Designing a minibinder against FlgA

The target was the flagella basal body P-ring formation protein FlgA, from Rhizobiaceae.

Target sequence: MLCLKNVMKNWLIGGLIGALMLPAAAFAQTKYAVVPNVTIYPGDVISENLVAPVAVTNPRLAGGYASAVDQVVGKVAKRTLIAGRTIPLAVLQEPYTVKRGTNVRLTFSSARMVITARGAPTQDAMVGDVIKVRNLDTGVTVNGTVMADGSVEVVQK

Starting binder sequence: MRVRRLFEVEFRREGNLWILSFFSSNGTVVRVVSPRLSGRESVEEMLEIAVKAGFLDPRKYELLLERALRLLEELEREQ

A model of the two together, with the target as the first chain:
């Protein structure tokens, strides 16, 4: 009778010990910095294959650098990133939301109507940029603001 | 659902919305969607805004206005 109860109690305690080992592994956090494997040039989109995490060897370097691969992948370099050097977060930017010559949706909205058409941006741009877009139906170039969904909203004076 | 078309101009009613569509030679469609479209003045305002915003060729304004008004009369008569 006591041996069966003690075995079941010990088995539950064994399961608890396994859970404790998981938290202990979480306490052993190593500081990492992300470095390029190869030189990355301005305007390049950074792919996962071009970077790797490395252990921080200088404990006085804190903040300002990418510490995880997901902070870097998909971003665009604003300047040359040299292989083996840390990547300052300040030199990363979001990729262009619209690209020159691609097909985007042009939208004009007012209180009473919405007008849509197809347009071709005249330049690469990010969300919030005001750019010229050629209306593919009329050939007219209009000014519009790049929206987060990849459309361009035309501004009427 | 009622649809009327005259050359490159189409009016359609979907629920409480009026849809004025212009077709181009390359197949691209310019759409104007409005919850309210009545009378000549409404069509003129829509076309003027579309021209000013660069969505409609100003050289085609009078022709497109004539066609749009003709289609609007047909749709209003049919309910």
């Amino acid at each position: 009778m006591l041996c069966l109860k003690n075995v079941m109690k010990n088995w539950l305690i064994g399961g608890l010990i396994g859970a404790l080992m998981l938290p202990a592994a979480a306490f052993a956090q190593t500081k990492y910095a992300v470095v390029p494997n190869v030189t990355i040039y301005p305007g390049d989109v950074i792919s996962e294959n071009l970077v790797a995490p490395v252990a921080v060897t200088n404990p006085r370097l804190a903040g300002g650098y990418a510490s995880a691969v997901d902070q870097v992948v998909g971003k665009v370099a604003k300047r040359t990133l040299i292989a083996g050097r840390t990547i300052p977060l300040a030199v990363l930017q979001e990729p262009y939301t619209v690209k020159r010559g691609t097909n985007v949706r042009l939208t004009f909205s007012s209180a009473r109507m919405v007008i849509t058409a197809r347009g071709a941006p005249t330049q690469d741009a990010m969300v919030g940029d005001v750019i010229k877009v050629r209306n593919l139906d009329t050939g007219v170039t209009v000014n519009g603001t790049v929206m987060a969904d990849g459309s361009v909203e035309v501004v009427q004076k | 659902m009622r649809v009327r078309r005259l050359f490159e101009v189409e009016f359609r009613r979907e629920g409480n919305l009026w849809i004025l569509s212009f077709f181009s030679s390359n197949g691209t469609v310019v759409r104007v969607v409005s919850p309210r479209l009545s009378g000549r003045e409404s069509v003129e305002e829509m076309l003027e805004i579309a021209v000013k915003a660069g969505f409609l060729d100003p050289r085609k304004y009078e022709l497109l206005l004539e066609r749009a008004l003709r289609l609007l009369e047909e749709l209003e008569r049919e309910q």

Every structure and every effect on binding described here came from computation, not experiment.

The first mutant modeled was F55T, and it appeared to impair binding. The binder's loop residue F55 had nestled among target residues L106, T107, F108, I115, T116, A117 and V154. With threonine there, the binder could not be placed reliably, probably because a short, polar side chain cannot cover that largely hydrophobic patch.

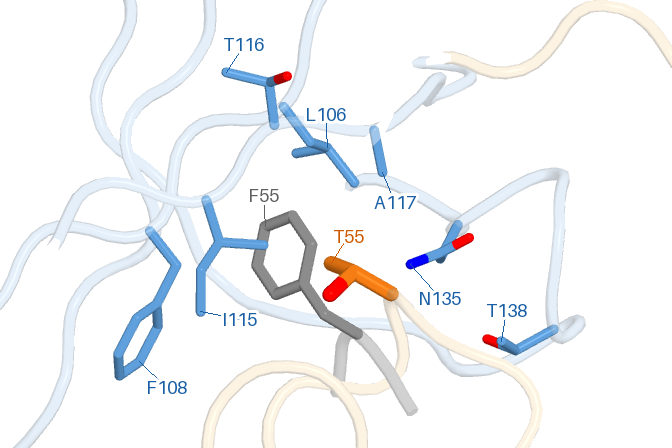
F55T, with the old side chain in gray, the new one in orange, and target residues including L106, F108 and I115 in blue. Throughout, dashed lines are the polar contacts of just the one model drawn; the text counts only contacts that most of the models share.

A50M, in the binder's first helix: no real change in predicted binding. Alanine had only grazed target I115, whereas methionine packed against it, and binder T28 picked up a contact with target A117. The extra contacts brought no evident benefit, so the starting design was kept.

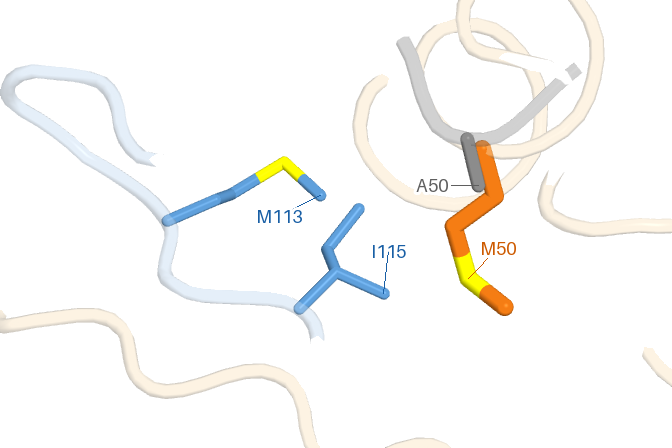
A50M beside target M113 and I115.

V30H+E45D, applied to the starting design, yielded a looser predicted binder. V30, in the binder's fourth strand, had rested against target D137, and the helix residue E45 had formed a salt bridge with target R112. The mutant had no dependable pose. Histidine may have crowded the strand, or the shorter aspartate may have fallen short of the arginine.

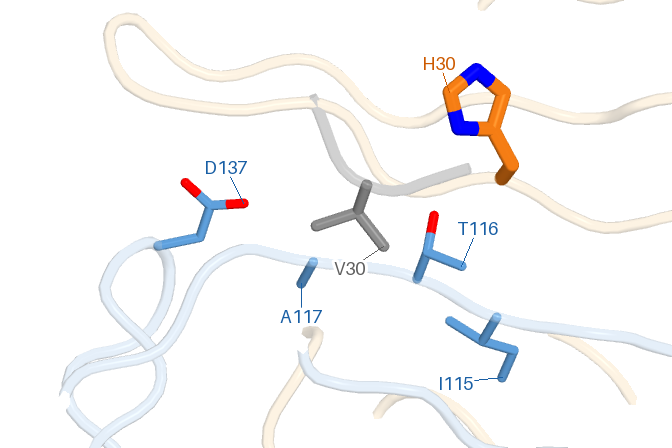
V30H laid onto the earlier design's pose, near target I115, T116, A117 and D137.

As a result of V32M+D57L, predicted affinity increased greatly, and this became the best design so far. In the fourth strand, M32 kept valine's contact with target M113 but not with I115. In the loop, L57 packed against target T138, which aspartate had hardly reached. New hydrogen bonds joined binder N26 to target D137, and the backbone of binder R31 to that of target V114. Removing a negative charge near D137 may have helped, but neither substitution was tested alone.

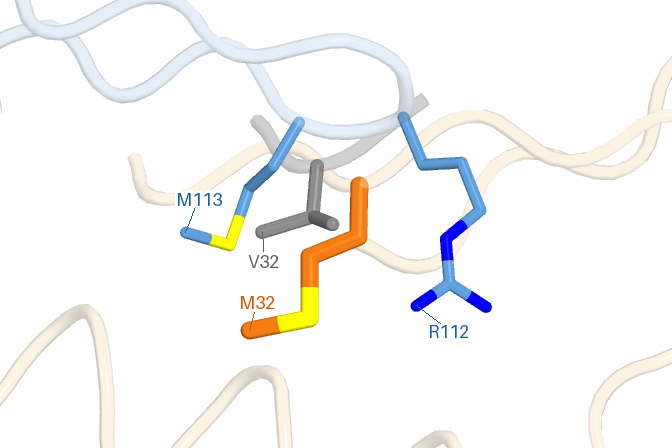
V32M by target R112 and M113, with the old binder laid onto the new pose.

Modeled next, on that new background, was V30A+M46E+F55Y, which appeared to impair binding severely. Binder V30 had lain against target I115, M46 against target M113, and F55 in its hydrophobic patch. No trustworthy pose emerged. Shrinking one nonpolar side chain while adding a charge and a hydroxyl at the others plausibly undermined the core of the interface.

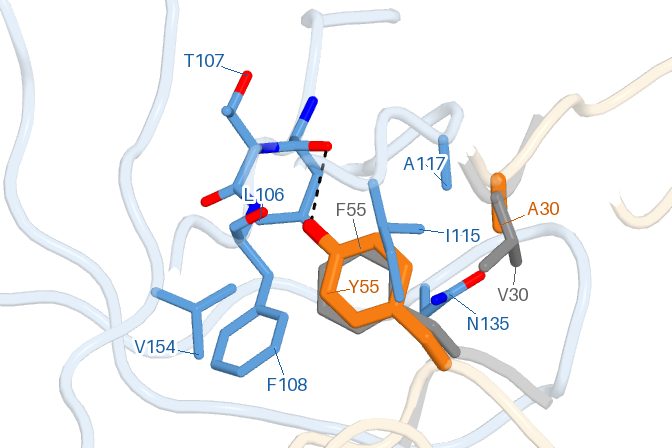
F55Y and V30A among target residues including L106, F108, I115 and V154.

S24H+A50V+L56A: a much worse binder by prediction, with no reliable placement. The binder's loop residue S24 had hydrogen-bonded to target D137, while A50 only brushed target M113 and I115, and L56 target T138. A lost hydrogen bond, crowding by valine or a loosened loop could each have contributed.

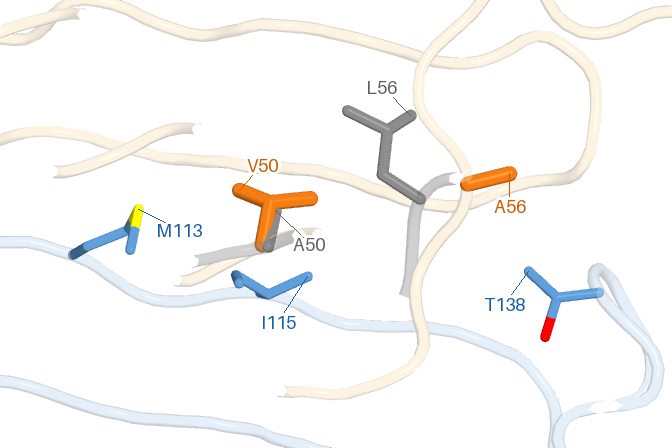
A50V and L56A with target M113, I115 and T138.

V29N+M32E+L56A yielded a binder expected to hold the target far more loosely. N29 kept its backbone pairing with target T116, though another hydrogen bond to that residue disappeared, and A56 still just skimmed target T138. E32 traded packing against target M113 for a salt bridge with R112. Hydrogen bonds from binder N26 to target D137 and from binder V33 to target R112 were lost too, and the new salt bridge apparently could not compensate.

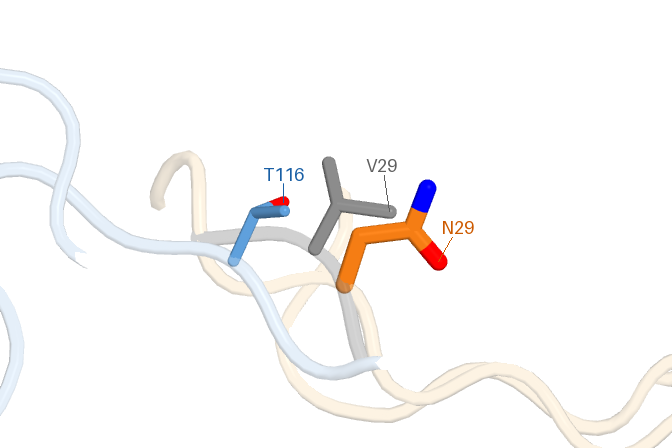
V29N next to target T116.

With I49M+L57E, computed affinity decreased. In the helix, M49 touched target F108 and M113 just as isoleucine had, while E57 gave up most of leucine's contact with target T138. That suggests a preference for a nonpolar residue at binder position 57, although the more flexible methionine may also have cost something.

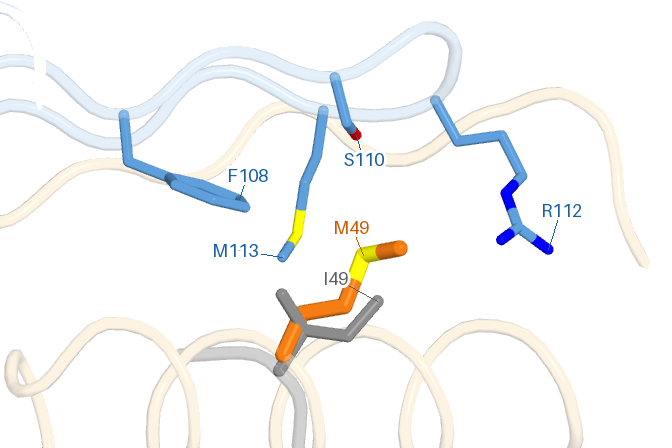
I49M near target F108, S110, R112 and M113.

A53H+F55M, once modeled, appeared to weaken binding. H53, at the end of the helix, kept alanine's contact with target F108 and added Q156. M55 still reached target L106, F108 and I115 but lost A117 and V154, and binder N26 no longer bonded to target D137. Methionine probably filled the patch less completely than the aromatic ring.

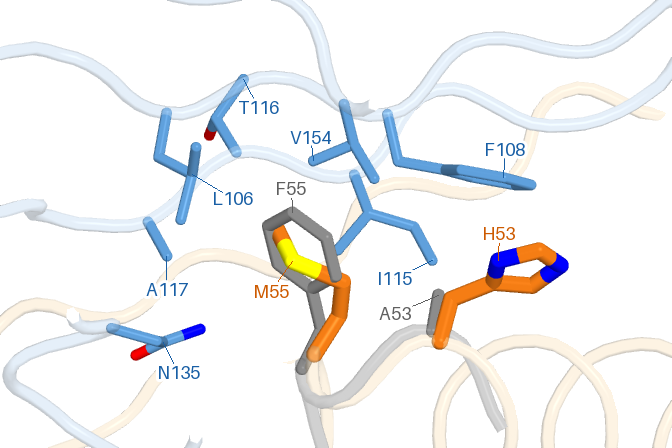
F55M and A53H with target residues including L106, F108, A117 and V154.

L56R: a far worse predicted binder, which could not be positioned with confidence. Leucine had made only glancing contact with target T138, so the contacts do not explain the size of the loss. Perhaps it supported the binder loop that presents F55 and L57.

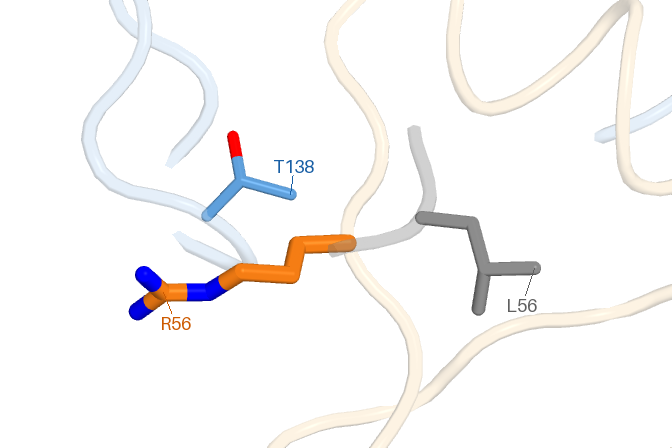
L56R beside target T138.

Applying V30Y gave a looser binder in the prediction. Tyrosine lay against target I115 as valine had, and binder F55 even regained a contact with target T116. The contacts offer no clear cause, though the compact, branched valine may simply suit this strand position better.

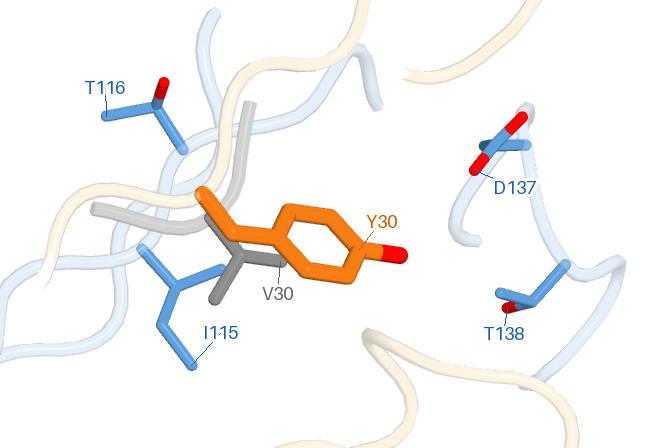
V30Y with target I115, T116, D137 and T138.

Following V29Y+M32F+V33L, all in the fourth strand, predicted affinity fell. Y29 and L33 preserved the backbone pairing with target T116 and R112, and F32 stayed on target M113. Binder Y29 and F55 both gained packing against T116, but binder S24 and N26 lost their hydrogen bonds to target D137. The bulkier strand may have displaced the neighboring loop.

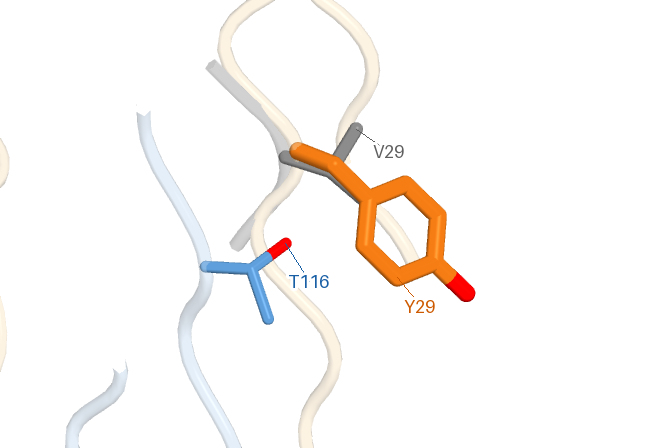
V29Y against target T116.

The next mutant modeled was S42D, and it appeared to enhance binding. Serine, in the first helix, had had no consistent partner, whereas aspartate formed a salt bridge with target R112, and binder M32 now packed against that arginine too. As the only substitution, S42D earned the credit, most likely through charge pairing. It was carried forward into the best design so far.

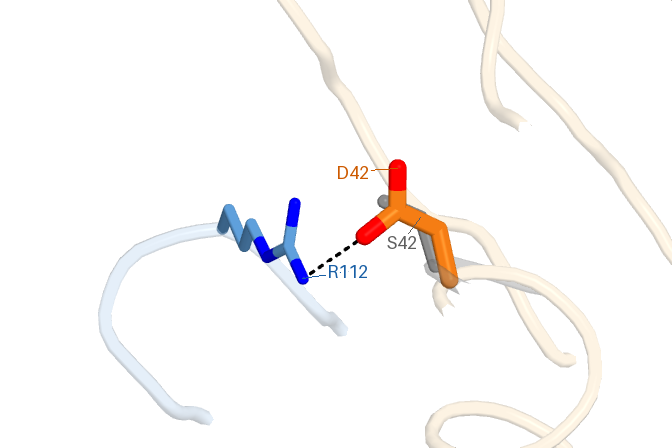
S42D and target R112.

S24P+M46Q+A53D: predicted binding about the same, so it was not kept. Proline lost serine's hydrogen bond to target D137, and binder N26 also let go of that residue, but binder S25 bonded to it instead. Q46 and D53 maintained the contacts with target M113 and F108, respectively, and binder V30 and A50 gained packing against M113. The gains and losses may have canceled out.

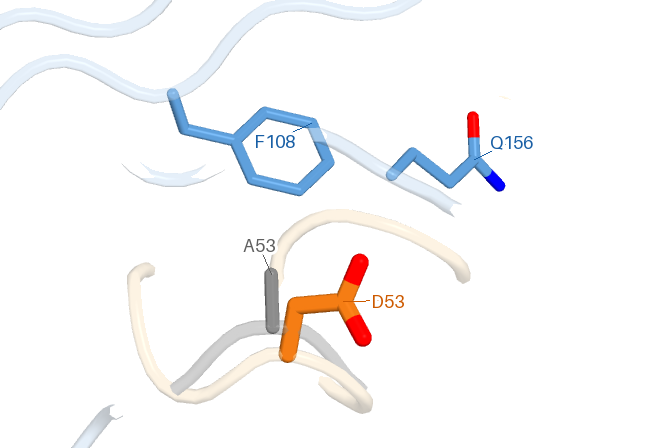
A53D near target F108 and Q156.

T28V+V29Q+F55T produced a much looser predicted binder with no credible pose. Binder T28 had touched target A117 and hydrogen-bonded to D137, V29 had paired with the backbone of target T116, and F55 had filled the hydrophobic patch. F55T had already hurt on its own, making it the main suspect, though valine also lacks the hydroxyl of T28.

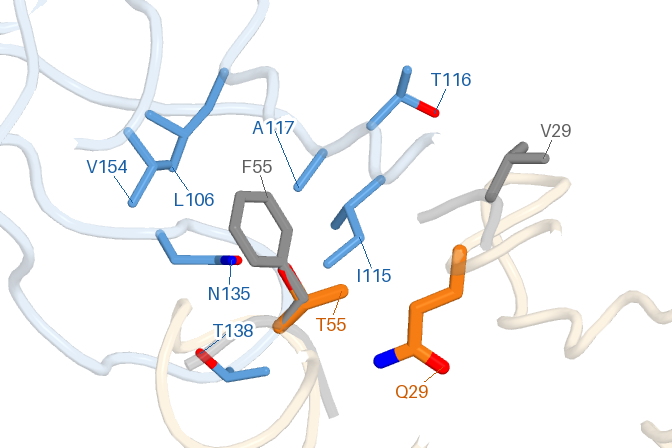
F55T and V29Q among target residues including L106, I115, T116 and V154.

After K52R+L57F, computed affinity held, and the best design so far stayed as it was. The helix residue K52 had sat near the like charge of target K157, while arginine found no lasting partner. F57 kept leucine's contact with target T138 and extended to D137. Position 57 seemed to tolerate a larger nonpolar group.

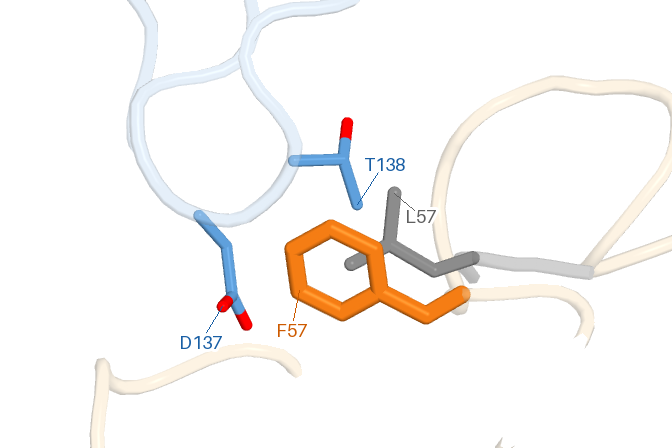
L57F beside target D137 and T138.

R4G+P35K+A53I appeared in the model to strengthen binding, and it became the best design so far. I53 touched target Q156 as well as F108. K35 made a backbone hydrogen bond with target R112, where proline, which has no amide hydrogen, had made no stable contact. Position 4, in the binder's first strand, had no steady target contact either way. The pose shifted, adding backbone hydrogen bonds from binder T28 to target R118 and from binder R31 to target T116, while binder S24 and N26 released target D137. Longer strand pairing and fuller packing are both plausible causes.

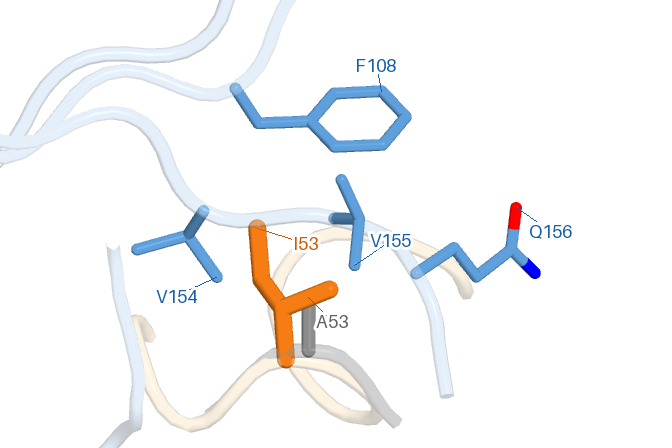
A53I with target F108, V154, V155 and Q156.

F55Q: a much worse binder, as computed. Glutamine hydrogen-bonded to target N135 and D137 but abandoned the ring's packing against target L106, I115, T116, A117 and V154. Binder K52 and I53 gained contacts, while binder N26 and T28 lost their bonds to target R118. Polar contacts were apparently a poor exchange for covering the hydrophobic patch.

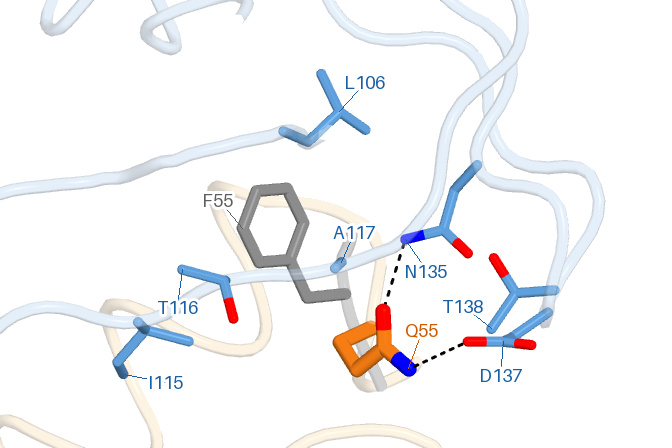
F55Q with target residues including L106, I115, N135 and D137.

V29M+R31A, both in the fourth strand, yielded a binder predicted to be looser. M29 rested against target D137 as valine had, and A31 retained the backbone bond to target T116, so the contacts leave the result unexplained. One possibility is that the new residues supported the strand conformation less well.

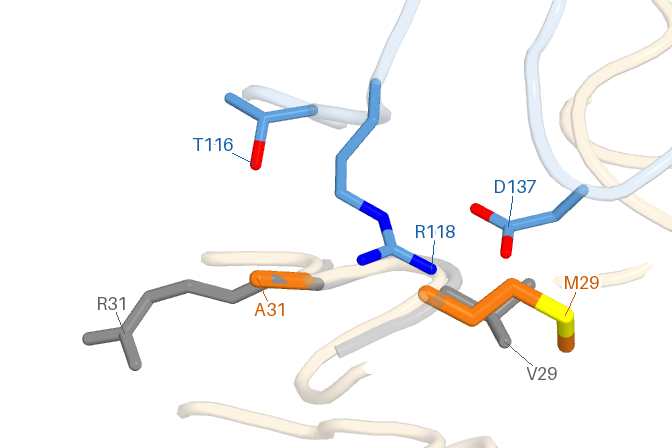
V29M and R31A near target T116, R118 and D137.

The best design overall carried R4G+V32M+P35K+S42D+A53I+D57L. It had a confidently modeled interface and was predicted to bind far better than the starting design.

Final binder sequence: MRVGRLFEVEFRREGNLWILSFFSSNGTVVRMVSKRLSGREDVEEMLEIAVKIGFLLPRKYELLLERALRLLEELEREQ

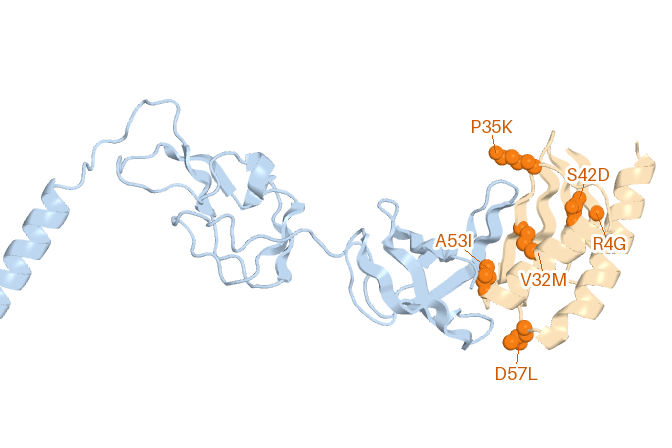
The whole final complex, with the target in pale blue, the binder in pale orange, and side chains that differ from the start as orange spheres.

The predictions favored a binder that paired its backbone at positions 31, 33 and 35 with target T116, V114 and R112, and covered the adjoining hydrophobic surface. The clearest preference was for phenylalanine at binder position 55, facing target L106, I115, A117 and V154. Around it, the best design placed nonpolar M32, M46, I49, A50 and I53 over target F108, M113 and I115, although one mutant with polar residues at 46 and 53 broke even. The predictions also favored aspartate at binder position 42, joining E45 opposite target R112, and a sizable nonpolar residue at 57, against target T138.

They disfavored replacing binder F55, putting arginine at 56 or putting tyrosine at 30. Every combination that altered V29, V30 or L56 also fared worse, though the blame there was shared. New polar contacts did not pay off in the models when they came at the expense of the central hydrophobic packing.